Researcher: The target is a GAF domain-containing protein from Phyllobacteriaceae, possibly one domain of a longer chain. The binder is a nanobody of 124 residues, numbered here sequentially along the chain. How does the starting design sit?
Target sequence: MTMKLSGHDVDLDEPATVYEDRFTPGLFFSHLSQAIRYVACIPIGKQSGSVSIVSQSGLQFGVAEINVLHDHLLRSRAAKANPTAF
Starting binder sequence: EVQLVESGGGLVRAGGSLRLSCAASLRDPDDIILLMGWFRQDPGKEREFVAAIIPITGRTSYPDSVKGRFTISKDNARNAVYLQMNNLKPEDTAVYYCAVLGNSRGRAEDVEYWGQGTQVTVSS

Modeller: Its position is unsettled. The model gives no placement reliable enough to say which residues touch the target. Structures and outcomes alike are computed: nothing has been tested at the bench, so any effect on binding is a model's prediction. The starting design is the first baseline.

Researcher: Take I56->R in CDR2. What does that change?

Modeller: It swaps a greasy side chain for a long, positively charged one. No contact can be read for I56 in this baseline. The mutant is predicted to be tolerated, ranking about level, so the baseline stays. R56 has no dependable contacts either, and the models offer no reason for the tie.

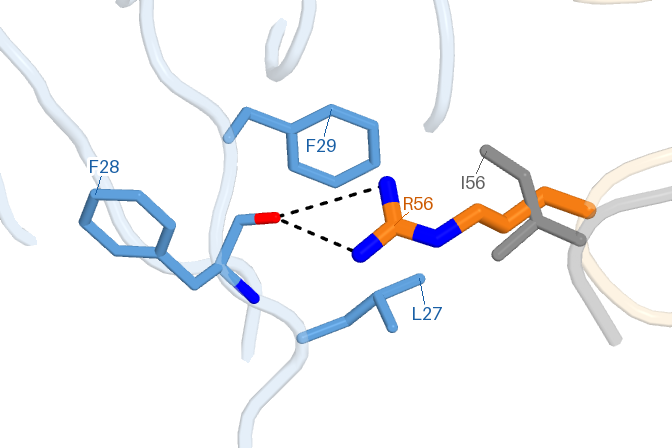
Close-up of I56->R with target residues L27, F28 and F29; the old side chain is gray, the new one orange and the target's residues blue. Each close-up shows one of several predicted models, with close polar atoms joined by dashes; only those that persist from model to model count as bonds in the text.

Researcher: Next is I54->F, also in CDR2. Does an aromatic ring suit that spot?

Modeller: I54 has no readable contact yet. By the score the mutant is inferior, and the baseline is kept. F54 isn't placed reliably. Phenylalanine is bulkier than isoleucine, so a poor fit is possible, but the contacts cannot confirm it.

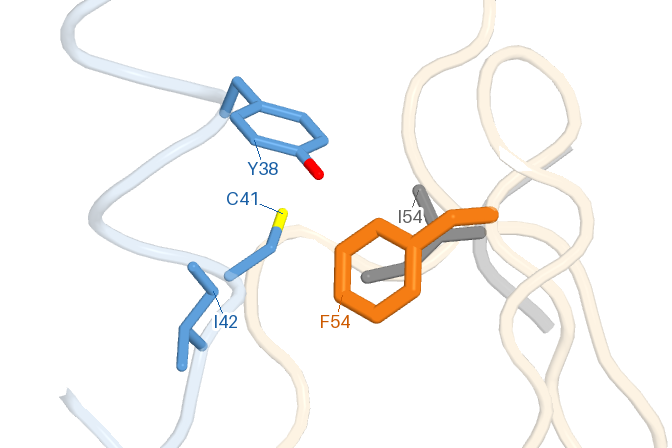
Close-up of I54->F with target residues Y38, C41 and I42.

Researcher: In CDR1, what about I32->P?

Modeller: Here too the old residue's contacts are unknown. The change is predicted to be damaging, and I32 remains. P32 gains no trustworthy position. Proline is smaller than isoleucine and stiffens the chain, which may not suit this loop.

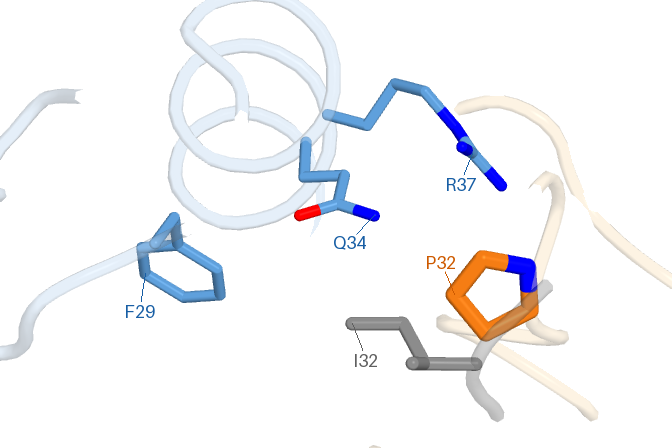
Close-up of I32->P with target residues F29, Q34 and R37.

Researcher: L34->I, two residues along, keeps the side chain greasy and the same size. Does so small a change matter?

Modeller: L34 starts without a defined contact. The mutant is predicted to be advantageous and becomes the new baseline. I34 now rests against the target's R37, Y38 and C41, on a helix. Only the branching of the side chain differs, so its shape probably matters here.

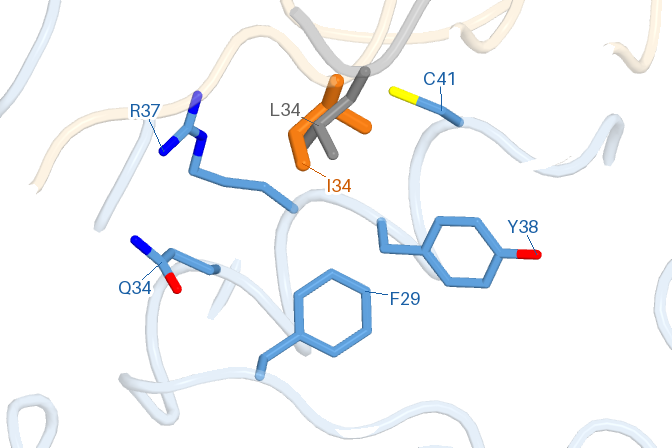
Close-up of L34->I with target residues F29, Q34, R37, Y38 and C41.

Researcher: With I34 in place, how does I34->Y do?

Modeller: I34 touches R37, Y38 and C41. Replacing it is predicted to be damaging, so the baseline holds. The model loses its clear placement of residue 34. Tyrosine is much larger and carries a polar hydroxyl, and the likely problem is that it doesn't fit where isoleucine does.

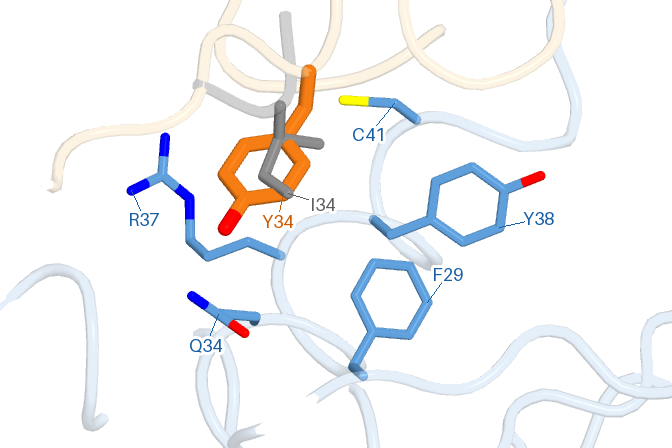
Close-up of I34->Y with target residues F29, Q34, R37, Y38 and C41.

Researcher: Turning to CDR3, what does G102->T do?

Modeller: G102 only grazes the target's A40, C41 and H70. The mutant is inferior by the score and isn't carried forward. T102 has no dependable contact. Glycine has no side chain, so the bulk that threonine adds may be unwelcome.

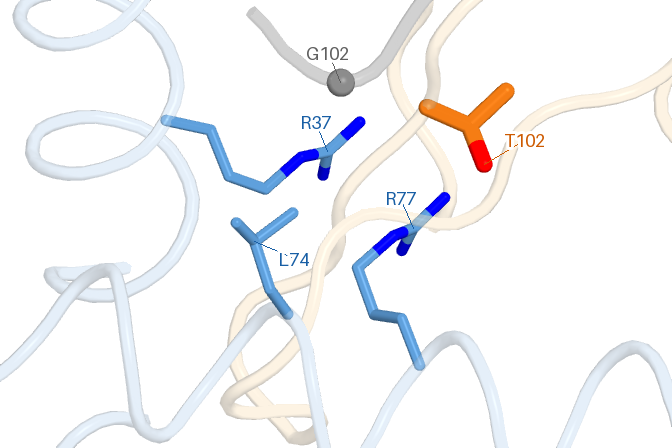
Close-up of G102->T, laid onto the earlier design's pose, with target residues R37, L74 and R77.

Researcher: Now a double mutant, I34->L + P55->L. What do the old residues do?

Modeller: I34 lies on R37, Y38 and C41, while P55 in CDR2 makes no lasting contact. Together the changes are predicted to be severely damaging, and the baseline stays. Neither leucine is placed with confidence. The return to L34 fits the earlier preference for isoleucine, but L55 was never tried alone, so the blame can't be divided.

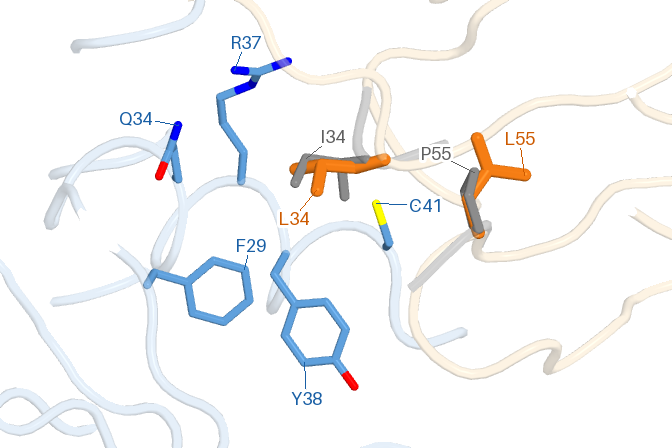
Close-up of I34->L + P55->L with target residues F29, Q34, R37, Y38 and C41.

Researcher: And I54->F + R59->H?

Modeller: In this baseline I54 sits against Y38 and C41, and R59 forms a salt bridge with the target's E20. The mutant is far inferior by the score and is dropped. Both contacts vanish from the confident picture. Histidine is a weaker partner for an acid because it is mostly uncharged at neutral pH. F54 also did poorly alone in the starting design, so either change could contribute.

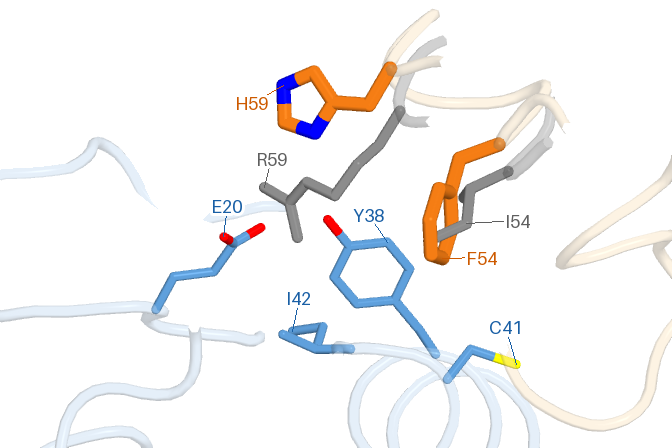
Close-up of I54->F + R59->H with target residues E20, Y38, C41 and I42.

Researcher: Back in CDR3, is N103->L any different from the change at G102?

Modeller: N103 brushes A40 and C41 without settling on them. Its replacement is predicted to be highly damaging, leaving the baseline as it was. L103 finds no reliable contact. A polar side chain has become a greasy one, but such light contacts don't explain so large a drop.

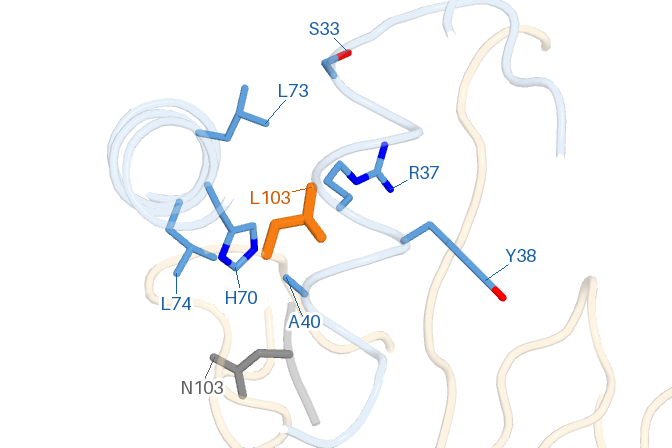
Close-up of N103->L, laid onto the earlier design's pose, with target residues S33, R37, Y38, A40, H70, L73 and L74.

Researcher: D30->E in CDR1 keeps the negative charge. What is D30 doing?

Modeller: Its backbone hydrogen-bonds to the target's Q34. The mutant is predicted to be tolerated, with no real shift in rank, so D30 stays in the baseline. E30 keeps the same backbone bond, and the binder's E112 now also lies against R77. Since the bond doesn't depend on the side chain, a longer acid is probably easy to accept.

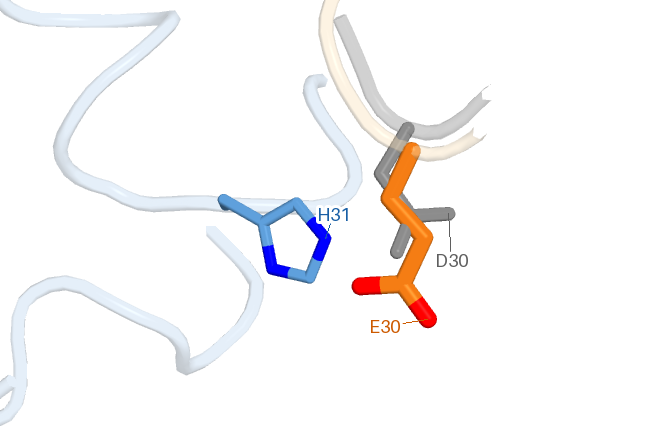
Close-up of D30->E with target residue H31.

Researcher: Then L35->K + I56->R, which brings in two positive charges. What is given up?

Modeller: L35 touches C41, and I56 sits on L27 and F29. The pair is predicted to be strongly advantageous and becomes the new baseline. K35 still reaches C41, while the side chain of R56 hydrogen-bonds to the backbone of F28. Nearby, I54 adds I42, R59 adds P43, and S104 trades its contact with C41 for a backbone-to-backbone bond with A40. The new polar bond may help, but R56 alone was neutral in the starting design and K35 was never tested by itself. The gain belongs to the pair.

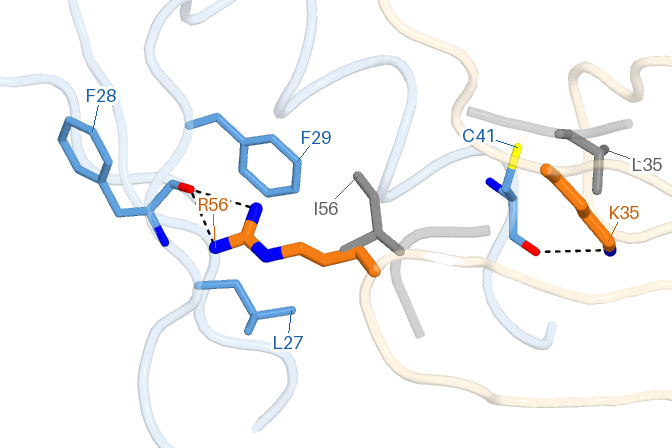
Close-up of L35->K + I56->R with target residues L27, F28, F29 and C41.

Researcher: What if R56->I is combined with R105->H?

Modeller: R56 holds the backbone of F28, and R105 has no steady contact. By the score this mutant is greatly inferior, so the baseline is retained. Neither new residue is confidently placed. Isoleucine cannot make the hydrogen bond that arginine makes, which may account for part of the loss, but H105 has no test of its own.

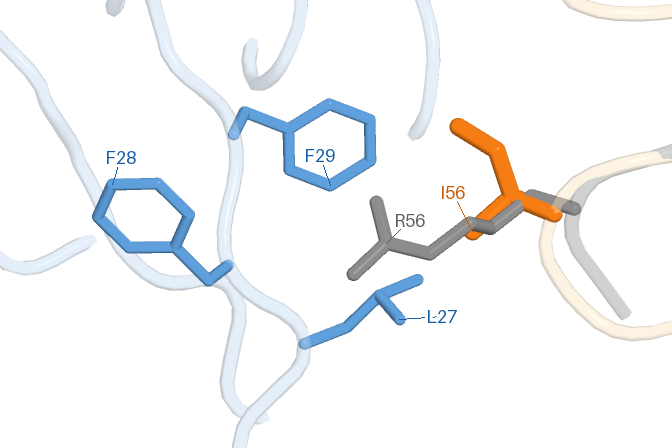
Close-up of R56->I, one of the two changes, with target residues L27, F28 and F29.

Researcher: I34->T is smaller and more polar, yet branched like isoleucine. How does it fare?

Modeller: I34 still leans on R37, Y38 and C41. The change is predicted to be severely damaging, and I34 is kept. T34 has no trustworthy contact. Branching alone evidently isn't enough in these predictions; threonine probably offers too little greasy surface.

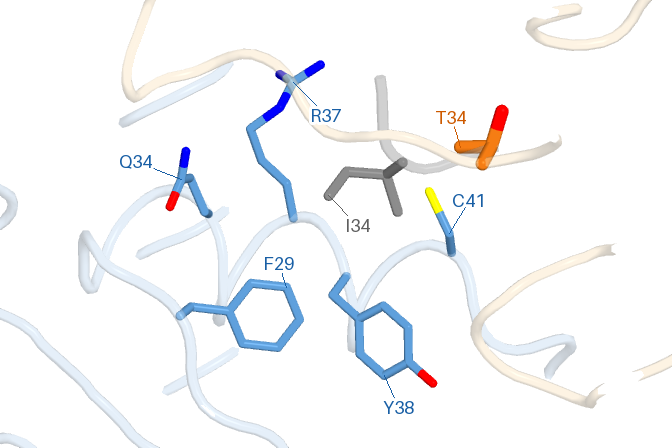
Close-up of I34->T with target residues F29, Q34, R37, Y38 and C41.

Researcher: Consider I32->L + R56->D. What is at stake at each position?

Modeller: I32 sits against F29 and Q34, and its backbone hydrogen-bonds to R37. R56 bonds to the backbone of F28. The mutant is far inferior by the score, and the baseline stands. Both positions lose their defined contacts. Aspartate is shorter than arginine and reverses its charge, so it may not replace that bond, but the share due to L32 is unknown.

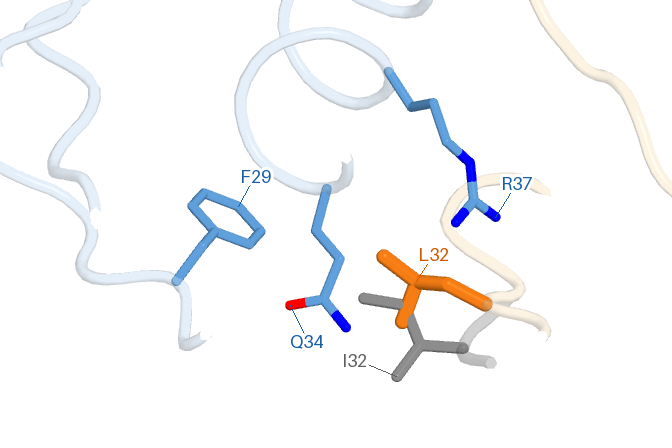
Close-up of I32->L, one of the two changes, laid onto the earlier design's pose, with target residues F29, Q34 and R37.

Researcher: S104->A removes a hydroxyl from CDR3. Is it needed?

Modeller: S104 bonds to A40 backbone to backbone. The mutant is predicted to be advantageous and takes over as the baseline. A104 keeps that bond, and R59 now also touches K46. The side-chain hydroxyl seems dispensable, though the contacts don't show clearly where the gain comes from.

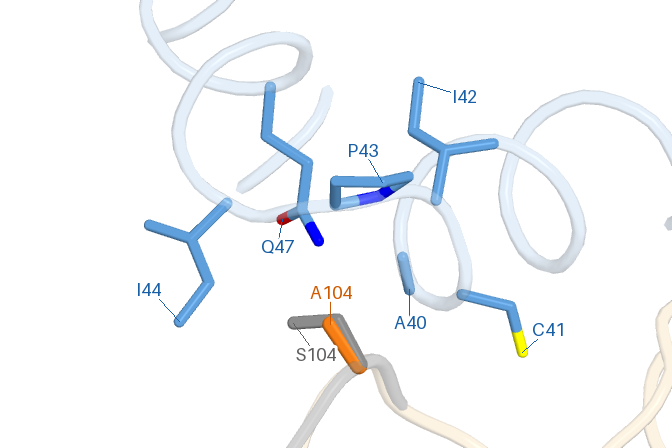
Close-up of S104->A with target residues A40, C41, I42, P43, I44 and Q47.

Researcher: Does G102->T behave differently in this newer baseline?

Modeller: G102 again makes only slight contact with A40, C41 and H70. The change is predicted to be highly damaging, a larger loss than before, and G102 stays. T102 isn't reliably placed. Added bulk remains the likeliest objection.

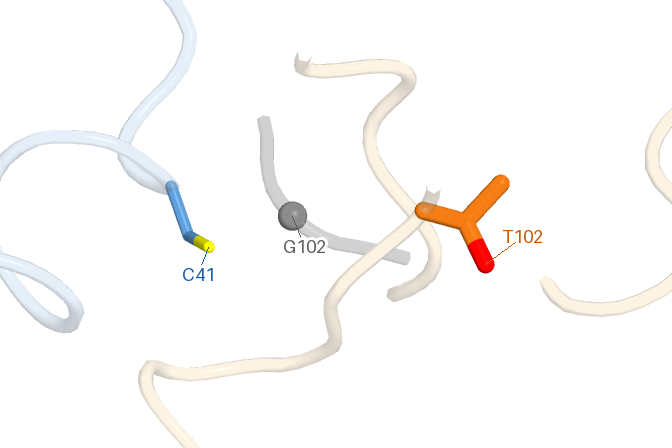
Close-up of G102->T with target residue C41.

Researcher: And G102->T + N103->H?

Modeller: G102 lightly meets A40, C41 and H70, and N103 does the same with A40 and C41. Together the changes are far inferior by the score, so the baseline is unchanged. Neither new side chain has a dependable contact. T102 is damaging by itself, so nothing here isolates the effect of H103.

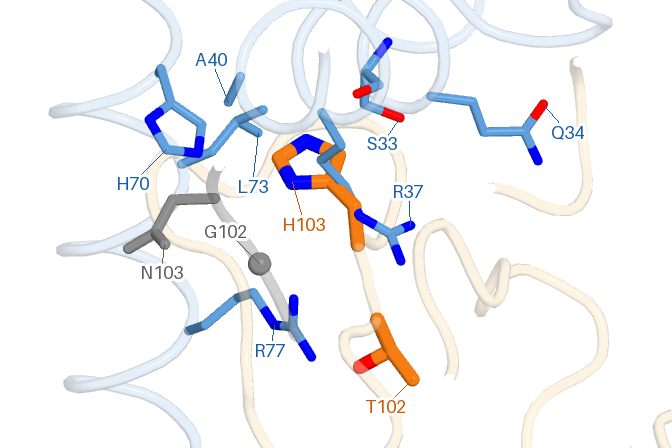
Close-up of G102->T + N103->H, laid onto the earlier design's pose, with target residues S33, Q34, R37, A40, H70, L73 and R77.

Researcher: Which design is best overall, and how does it compare with the start?

Modeller: The S104->A mutant. It carries L34->I, L35->K, I56->R and S104->A, ranks far above the starting design, and has a confidently predicted interface.
Final binder sequence: EVQLVESGGGLVRAGGSLRLSCAASLRDPDDIIIKMGWFRQDPGKEREFVAAIIPRTGRTSYPDSVKGRFTISKDNARNAVYLQMNNLKPEDTAVYYCAVLGNARGRAEDVEYWGQGTQVTVSS

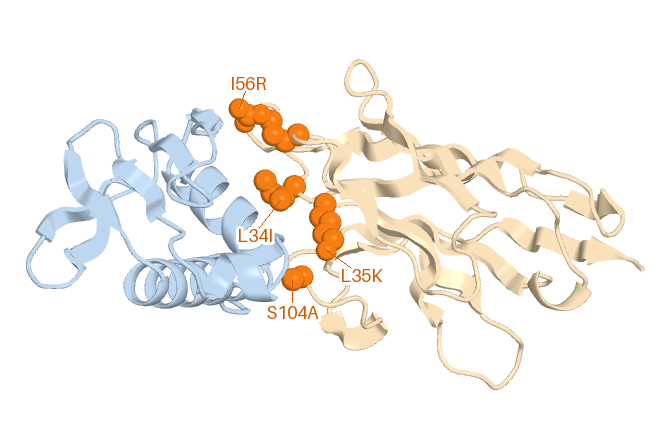
The whole final complex, with the target in pale blue, the binder in pale orange and the side chains that differ from the start as orange spheres.

Researcher: What, then, does this target want from a binder?

Modeller: The predictions favor a greasy core with polar and charged contacts around it. At 34, isoleucine is preferred against R37, Y38 and C41; tyrosine and threonine fail there, and leucine ranks lower. I54 serves Y38, C41 and I42, and phenylalanine is best avoided. I32 covers F29 and Q34 while its backbone holds R37; proline looks poor, and leucine was tried only alongside another change.

Around that core, R56 reaches the backbone of F28, though its benefit appeared only together with K35, which touches C41. Acids on the binder suit the target's arginines: D31 pairs with R37 and E112 with R77. R59 pairs with E20 but also lies close to K46, a like charge that could work against it. T57 adds a contact with Y38. None of these four was tested alone.

Where the backbone does the bonding, side chains have more freedom: D30 tolerates glutamate, and alanine at 104 is favored over serine. In CDR3, the predictions favor keeping G102 free of a side chain and avoiding leucine at 103.